The target, a DUF4286 domain-containing protein from unclassified Bacteroidales (possibly one domain of it): MIIFNTTYHVDDEIHSDYLDYIRSTFIPQALESGFLYEARLARIVAQHNEPGTSYSLQFRVKNSDTLRLWLNTSGDSLNKELVARFGSKIAGFVTLLEEID

The starting nanobody: EVQLVESGGGLVQPGGSLRLSCAASGVTFSTYSMGWFRQAPGKGREFVATHINLEIGERTNYADSVKGRFTISRDNAGNSVYLQMNSLRAEDTAVYYCLFTRSYLISPDDRYAYWGQGTQVTVSS

Predicted starting complex, target first:
């Protein structure tokens, strides 16, 4: 099992629009296939020293092959829609995590 | 002092081929997305191709207008990205810019990108 984490850096001028879009559209559509599950959205708490707000969006996924399948069938299109909507005012950085019991 | 140096542009006949190169220095590329954009006179930058080499696997994307004719590749040992352009058409005439970015979301105004100075491709017919 892998945690698919994306850290988004979001400009202040669009942070409300980003949160509305991510919660109402992106997350529901990402969960639609059942390949990704247990969505978790969090604001990254840091000392303020630069404009913008960072968010962590995490999903659980069975393995790397399932994540690749989701990207091919849904994820690439969803990421394209994010870029179309927010342009250069959003950046995303992917990290794959494994739980340590 | 990240520097990107493009090369391989030039004048070519329709149906011909060119290979663009972009060499980077001052940064380690294993986590960077790489790509090519182009700009024709009087137009904005247009997406051409991207290569993503992350732990989720290698992924390439192409603009519909170049799919099947252009191939992006990378050489991490030489810190380089390439664009093989086959079956060139007059509409491919543009300045081609390479980019390297840490962002998974790539746009023509990507502020997390390093951009080259551009190399001219002219397809004359």
């Amino acid at each position: 099992m892998i945690i698919f984490n994306t850290t988004y850096h979001v400009d202040d001028e669009i942070h409300s629009d980003y949160l509305d879009y991510i919660r109402s559209t992106f997350i529901p559509q990402a969960l639609e296939s059942g390949f990704l599950y247990e969505a978790r959205l969090a604001r990254i708490v840091a000392q303020h020293n630069e404009p913008g707000t960072s968010y962590s969006l995490q999903f659980r996924v069975k393995n790397s092959d399932t994540l690749r399948l989701w990207l091919n069938t849904s994820g690439d299109s969803l990421n394209k829609e994010l870029v179309a909507r927010f342009g250069s005012k959003i950046a995303g950085f992917v990290t794959l995590l494994e739980e340590i019991d | 002092e990240v520097q990107l140096v493009e090369s391989g542009g030039g004048l070519v006949q329709p149906g011909g081929s060119l290979r663009l190169s972009c060499a980077a220095s001052g940064v380690t590329f294993s986590t960077y997305s790489m790509g090519w954009f182009r700009q024709a006179p009087g137009k904005g930058r247009e997406f051409v191709a991207t290569h993503i080499n992350l732990e989720i696997g290698e992924r390439t994307n192409y603009a519909d207008s170049v799919k099947g004719r252009f191939t992006i590749s990378r050489d991490n040992a030489g810190n380089s990205v390439y664009l093989q352009m086959n079956s060139l058409r007059a509409e491919d005439t543009a300045v081609y810019y390479c980019l390297f970015t840490r962002s998974y979301l790539i746009s023509p105004d990507d502020r997390y990108a390093y951009w080259g100075q551009g190399t001219q491709v002219t397809v004359s017919s």

The site lay across the target's strands and neighboring helices. The nanobody's CDR3 formed a backbone hydrogen bond with target G92, set L105 among hydrophobic side chains and made a salt bridge from R111 to target D11. Its CDR2 rested on target L67, L71 and L96, with a second salt bridge from R59 to target D76. Both chains are numbered sequentially, without an antibody numbering scheme.

Nothing here was measured: the structures were predicted, and every statement about binding was inferred from them. Each round modified the best design so far, called the template, and was compared with it.

The first round combined T to R at position 31, Y to F at position 104 and D to G at position 109, and the variant ranked higher. In CDR3, Y104 had lain against target V94. F104 kept the backbone hydrogen bond to target G92 and spread its contacts over T6, N79, G92, F93 and V94, suggesting that a ring without a hydroxyl settled in more fully. Position 31 in CDR1 made no lasting contact, and position 109 only grazed target S88. This round could not apportion the credit, and all three substitutions entered the template.

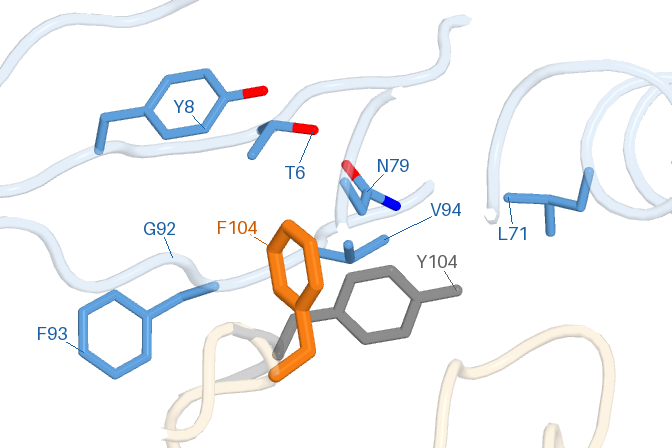
Y to F at position 104 near target T6, N79, G92, F93 and V94, with the old side chain gray, the new one orange and target residues blue. Throughout, dashed lines are the polar contacts of just the one model drawn; some don't hold up in repeat predictions, and the text doesn't count them.

Round 2 introduced L to Y at position 54, S to G at position 103 and R to K at position 111, which the calculation strongly disfavored. No reliable pose emerged, so only the old contacts could be read. Binder L54 had touched target L71 and V94, S103 had hydrogen-bonded to the G92 backbone, and R111 had paired with D11. Disturbing any of these could have been responsible.

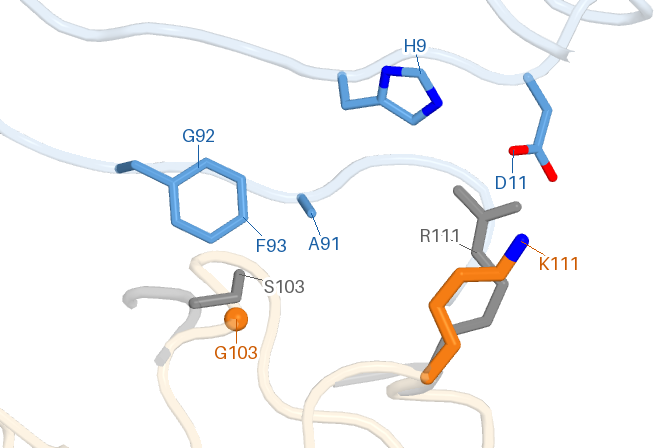
R to K at position 111 and S to G at position 103, laid onto the earlier pose near target H9, D11, A91, G92 and F93.

With I to F at position 106 in round 3, predicted binding was greatly reduced. This CDR3 isoleucine had only brushed target V83, and phenylalanine found no stable partner. Elsewhere, binder E55, I56 and S103 lost contacts with target L96, L71 and F93, respectively. The bulky ring may have unsettled the loop and shifted the whole nanobody.

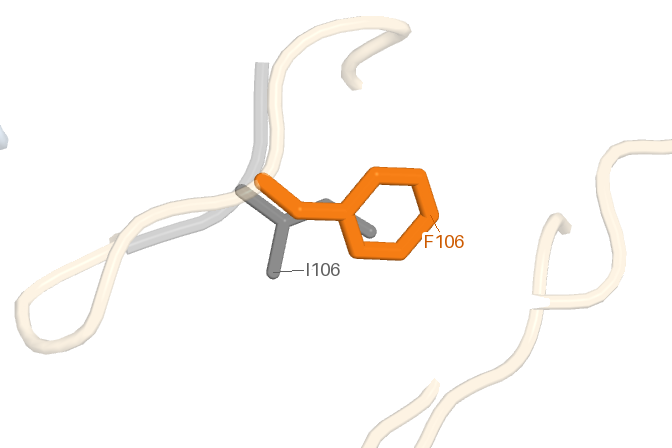
I to F at position 106, with no target residue close enough to draw.

Round 4 paired M to T at position 34 with G to V at position 57, and the result ranked better. Position 34 in CDR1 stayed clear of the target. In CDR2, glycine had offered no side chain, whereas V57 packed against R68 and L71 on a target helix. That added hydrophobic contact was a plausible source of the gain, though it was not tested alone. Both substitutions were carried forward.

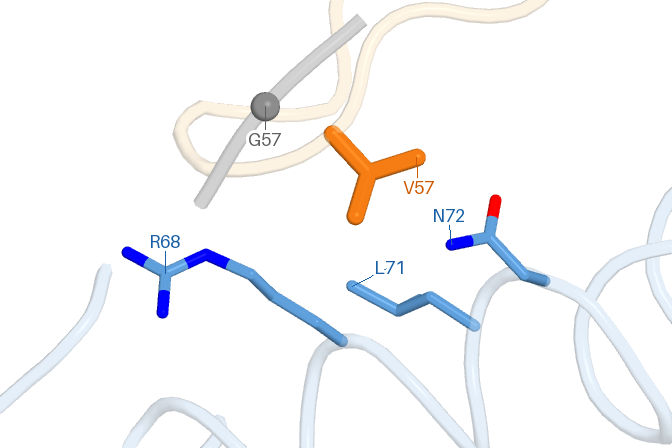
G to V at position 57, beside target R68, L71 and N72.

In round 5, V to L at position 57, S to G at position 103 and R to F at position 111 together ranked far lower. L57 kept target R68 but exchanged L71 for L96. G103 lost the hydrogen bond to target G92. F111 lay against target H9 and E50 but, being uncharged, could not replace the salt bridge to D11.

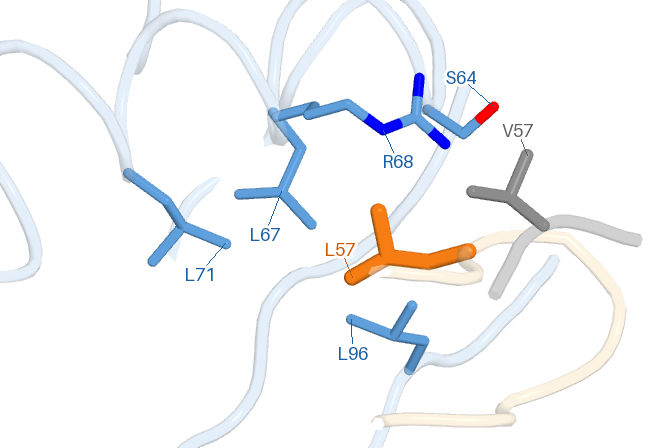
V to L at position 57, with the old binder laid onto the new pose near target S64, L67, R68, L71 and L96.

Round 6 made two substitutions, V to I at position 57 and Y to S at position 112, and was predicted to be highly deleterious. I57 retained valine's partners, target R68 and L71. In CDR3, Y112 had covered target A91 and F93, and the small, polar serine held neither. The missing ring was therefore the likelier cause.

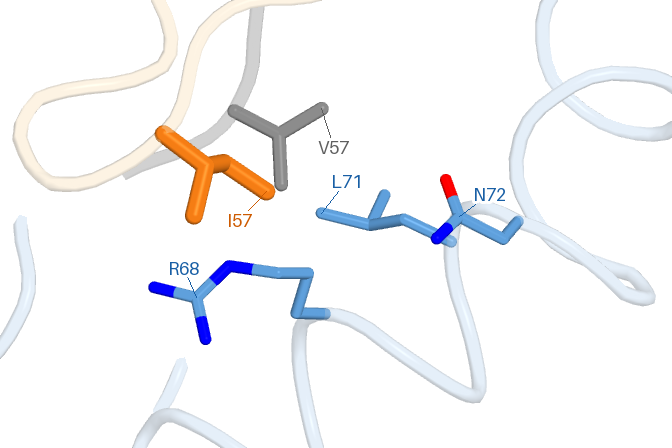
V to I at position 57, beside target R68, L71 and N72.

V to L at position 57 and G to N at position 109, tried in round 7, ranked much worse. Leucine moved from target R68 and L71 to S64 and L67, and the binder's framework residue N61 lost its hydrogen bond to target K80. N109, like glycine, only skimmed target S88. The contacts pointed to leucine, whose branch lies farther from the backbone than valine's, fitting the helix differently.

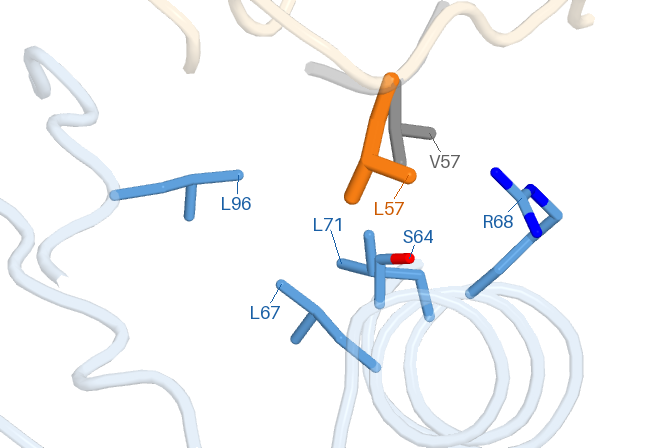
V to L at position 57, with the old binder laid onto the new pose near target S64, L67, R68, L71 and L96.

Round 8 brought V to G at position 57 and R to A at position 111, and predicted binding fell sharply. Neither new residue kept a consistent contact. The nanobody gave up both valine's packing on target R68 and L71 and the salt bridge to D11, and a few contacts gained elsewhere apparently did not compensate.

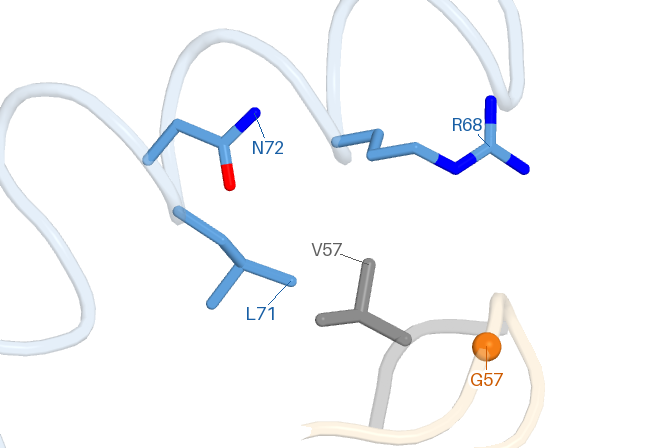
V to G at position 57, beside target R68, L71 and N72.

In round 9, L to I at position 105 ranked lower. Leucine had filled a pocket formed by target Y8, N79, L82, V83, I90, A91 and G92. Isoleucine lost N79 and L82, and binder F104 also came away from N79. Because the two side chains share a size and a nonpolar character, the pocket seemed sensitive to shape.

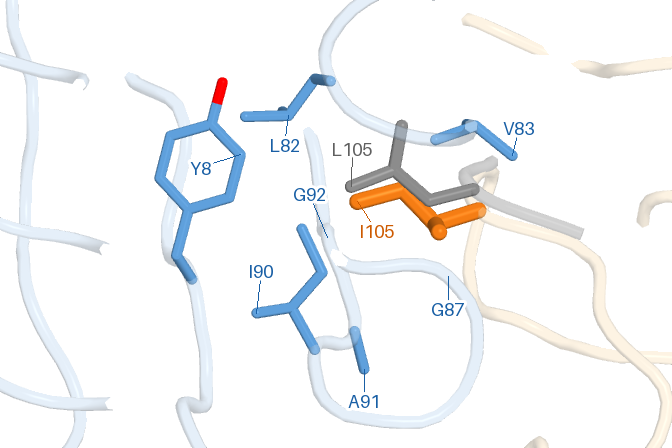
L to I at position 105, among target Y8, L82, V83, I90, A91 and G92.

Round 10 tested T to D at position 28, which was predicted to be beneficial. The substitution added a negative charge to CDR1, but neither residue engaged the target, so the contacts did not explain the gain. D28 joined the template.

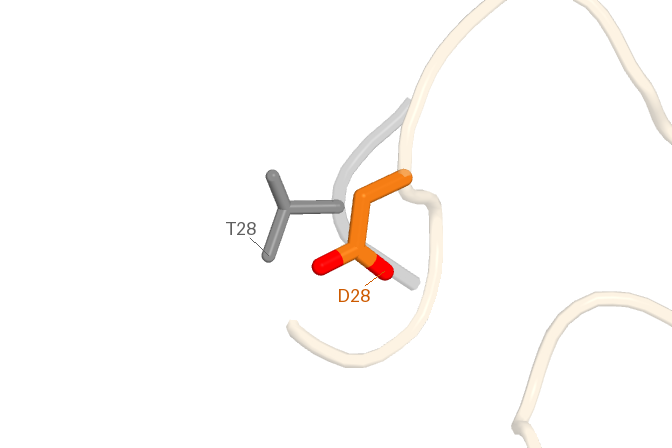
T to D at position 28, with no target residue close enough to draw.

After I to V at position 106 in round 11, predicted binding was essentially unchanged. Valine, like isoleucine, just reached target V83. Together with round 3, this suggested that the position tolerated a smaller branched side chain but not a large ring. The template kept isoleucine.

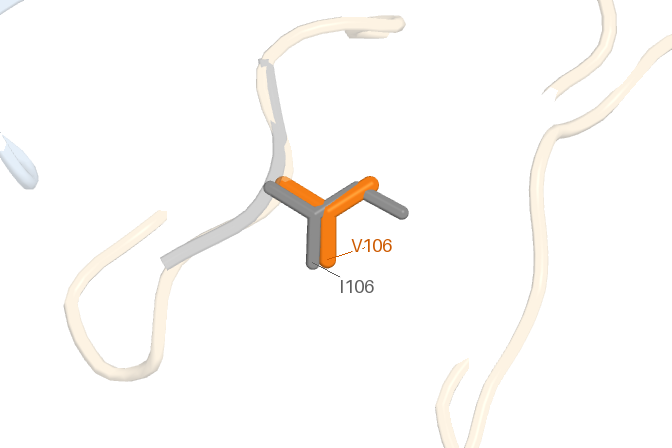
I to V at position 106, with no target residue close enough to draw.

Round 12 applied T to M at position 34, V to G at position 57 and F to Y at position 104, and the combination was heavily disfavored by the calculation. Position 34 still made no contact, while G57 left target R68 and L71 without their partner. Y104 kept its backbone hydrogen bond but no longer packed on target T6, G92 or F93. Both binding loops thus lost packing at once.

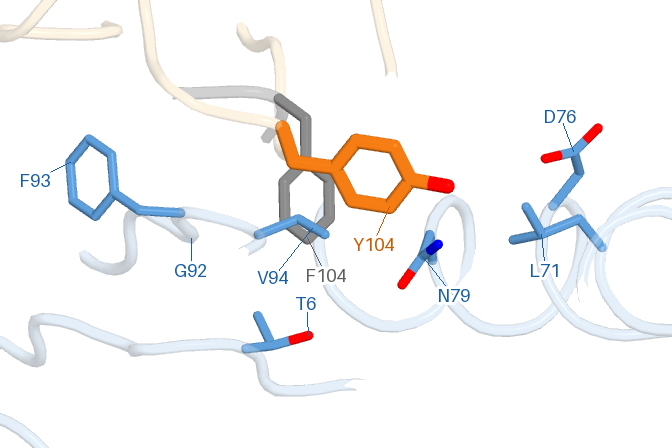
F to Y at position 104, near target T6, N79, G92, F93 and V94.

In round 13, S to G at position 103 with L to I at position 105 ranked far worse. G103 lost serine's hydrogen bond to target G92, and I105 retained only Y8, N79 and A91 of the target pocket. Isoleucine alone had cost less in round 9, on a nearly identical template, so removing the serine probably added to the damage.

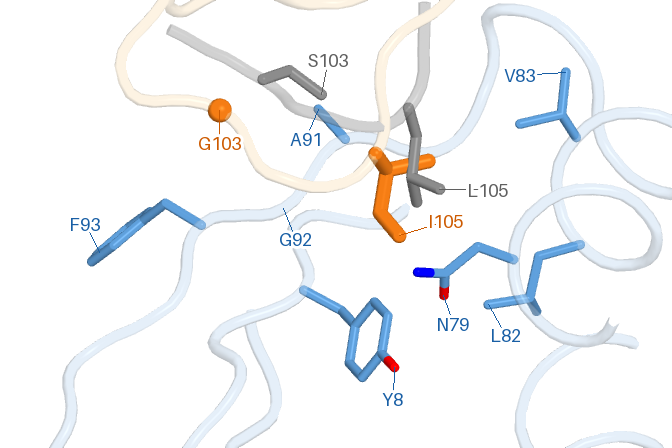
L to I at position 105 and S to G at position 103, near target Y8, N79, L82, V83, A91, G92 and F93.

Round 14 changed only F to Y at position 104, and predicted binding was reduced. Tyrosine gained a hydrogen bond to target N79 but lost contact with F93, while binder E55 left target V94. A new hydrogen bond need not repay the cost of taking a hydroxyl out of water and disturbing the packing. This round isolated the preference for phenylalanine. The larger drop in round 12 implied that position 34, position 57 or both also mattered.

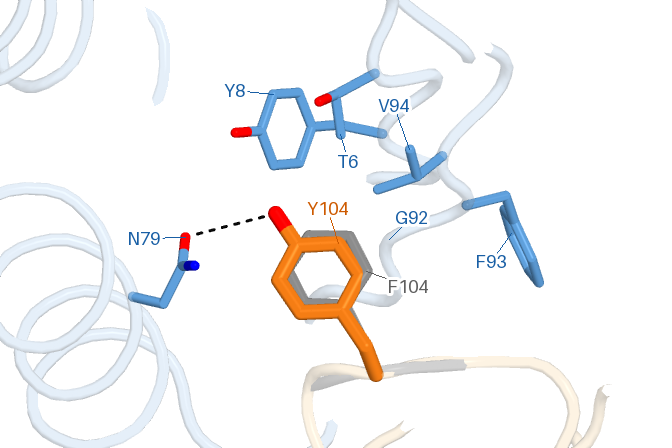
F to Y at position 104, near target T6, Y8, N79, G92, F93 and V94.

Round 15, with V to Y at position 57 and R to Y at position 111, ranked much lower. Y57 kept target L71, left R68 and extended to N72 and D76, hydrogen-bonding to the latter. R111 had made a hydrogen bond to target H9 as well as its salt bridge to D11, whereas Y111 merely leaned on H9. The new aromatic contacts apparently could not make up for those lost.

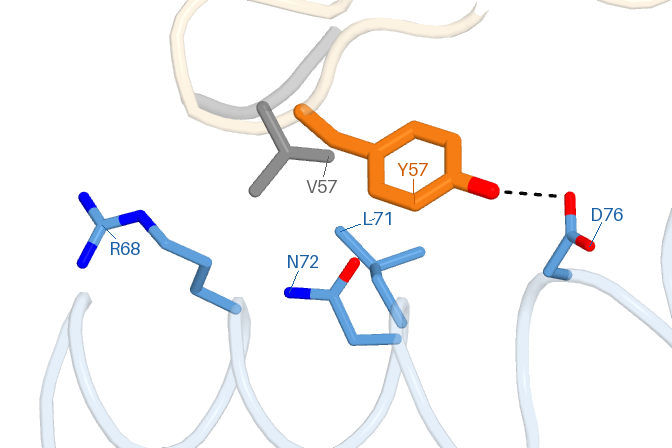
V to Y at position 57, beside target R68, L71, N72 and D76.

For S to R at position 107 and R to P at position 111 in round 16, the predicted effect was severely deleterious. In CDR3, S107 had touched target G87 and hydrogen-bonded to the S88 backbone. Arginine lay against V83 and G87 without that bond. P111 lost both target H9 and D11, and its rigid ring may also have strained the loop.

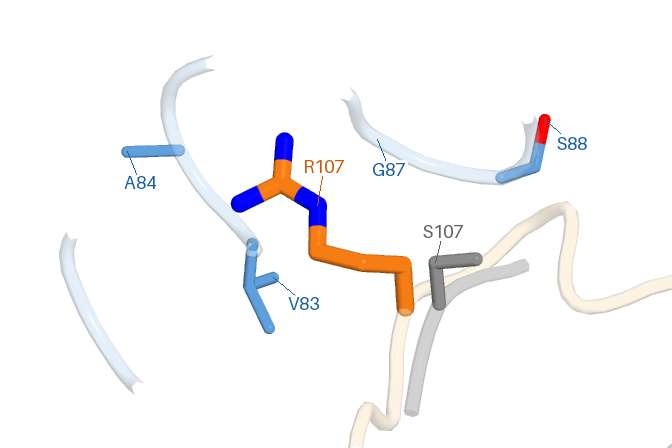
S to R at position 107, near target V83, A84, G87 and S88.

Round 17 substituted L to Q at position 105, and the calculation strongly disfavored it. Glutamine formed hydrogen bonds to target N79 and the G92 backbone, but gave up Y8, I90 and A91. Binder S107 also lost its hold on target G87 and S88. A polar amide seemed a poor replacement in this largely hydrophobic pocket, even with bonding partners available.

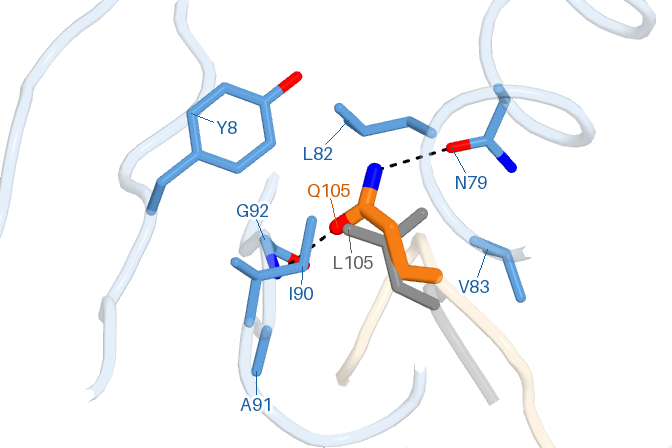
L to Q at position 105, among target Y8, N79, L82, V83, I90, A91 and G92.

In round 18, G to D at position 109 was predicted to be neutral, and the template kept glycine. Both residues made only glancing contact with target S88, though binder S107 lost its hydrogen bond there. The result suggested that position 109 had contributed little in the first round.

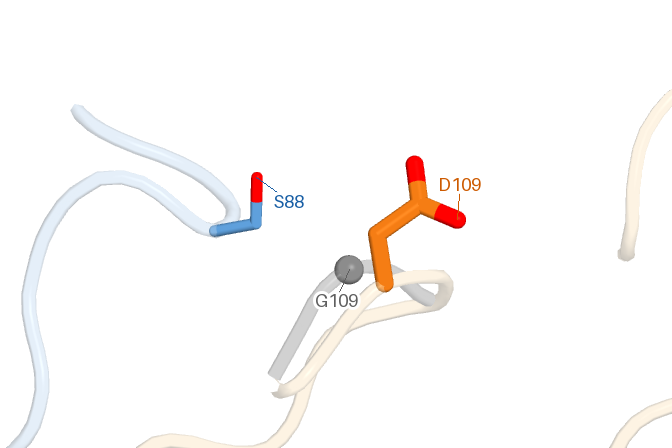
G to D at position 109, near target S88.

The best design overall came from round 10. It carried D28, R31, T34, V57, F104 and G109, ranked far higher than the starting nanobody and had a confidently predicted interface.

Its sequence: EVQLVESGGGLVQPGGSLRLSCAASGVDFSRYSTGWFRQAPGKGREFVATHINLEIVERTNYADSVKGRFTISRDNAGNSVYLQMNSLRAEDTAVYYCLFTRSFLISPGDRYAYWGQGTQVTVSS

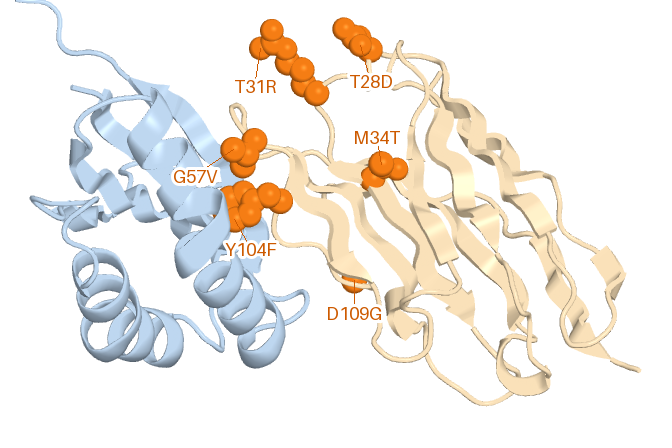
The final complex, with the target pale blue, the binder pale orange and side chains that differ from the start shown as orange spheres.

The predictions favored a binder whose CDR3 lay along the target strand around G92, with closely fitting nonpolar side chains at its center. Single substitutions gave the clearest evidence: phenylalanine over tyrosine at position 104, leucine over isoleucine or glutamine at position 105, and isoleucine or valine over phenylalanine at position 106. Aspartate at position 28 was favored for reasons the contacts did not reveal, while position 109 accepted glycine or aspartate.

Other preferences rested on combined substitutions and were less certain. The calculation favored designs with a compact valine at position 57 against target R68 and L71, an aromatic ring at position 112 over A91 and F93, serines at positions 103 and 107 bonding to the target backbone, and arginine at position 111 reaching H9 and D11. Binder I56 and R59, never varied, supplied further packing and the salt bridge to target D76. The changes to avoid, according to these predictions, were removing those polar anchors, adding a bulky ring at position 106, and trading snug hydrophobic packing at positions 104 and 105 for extra hydrogen bonds.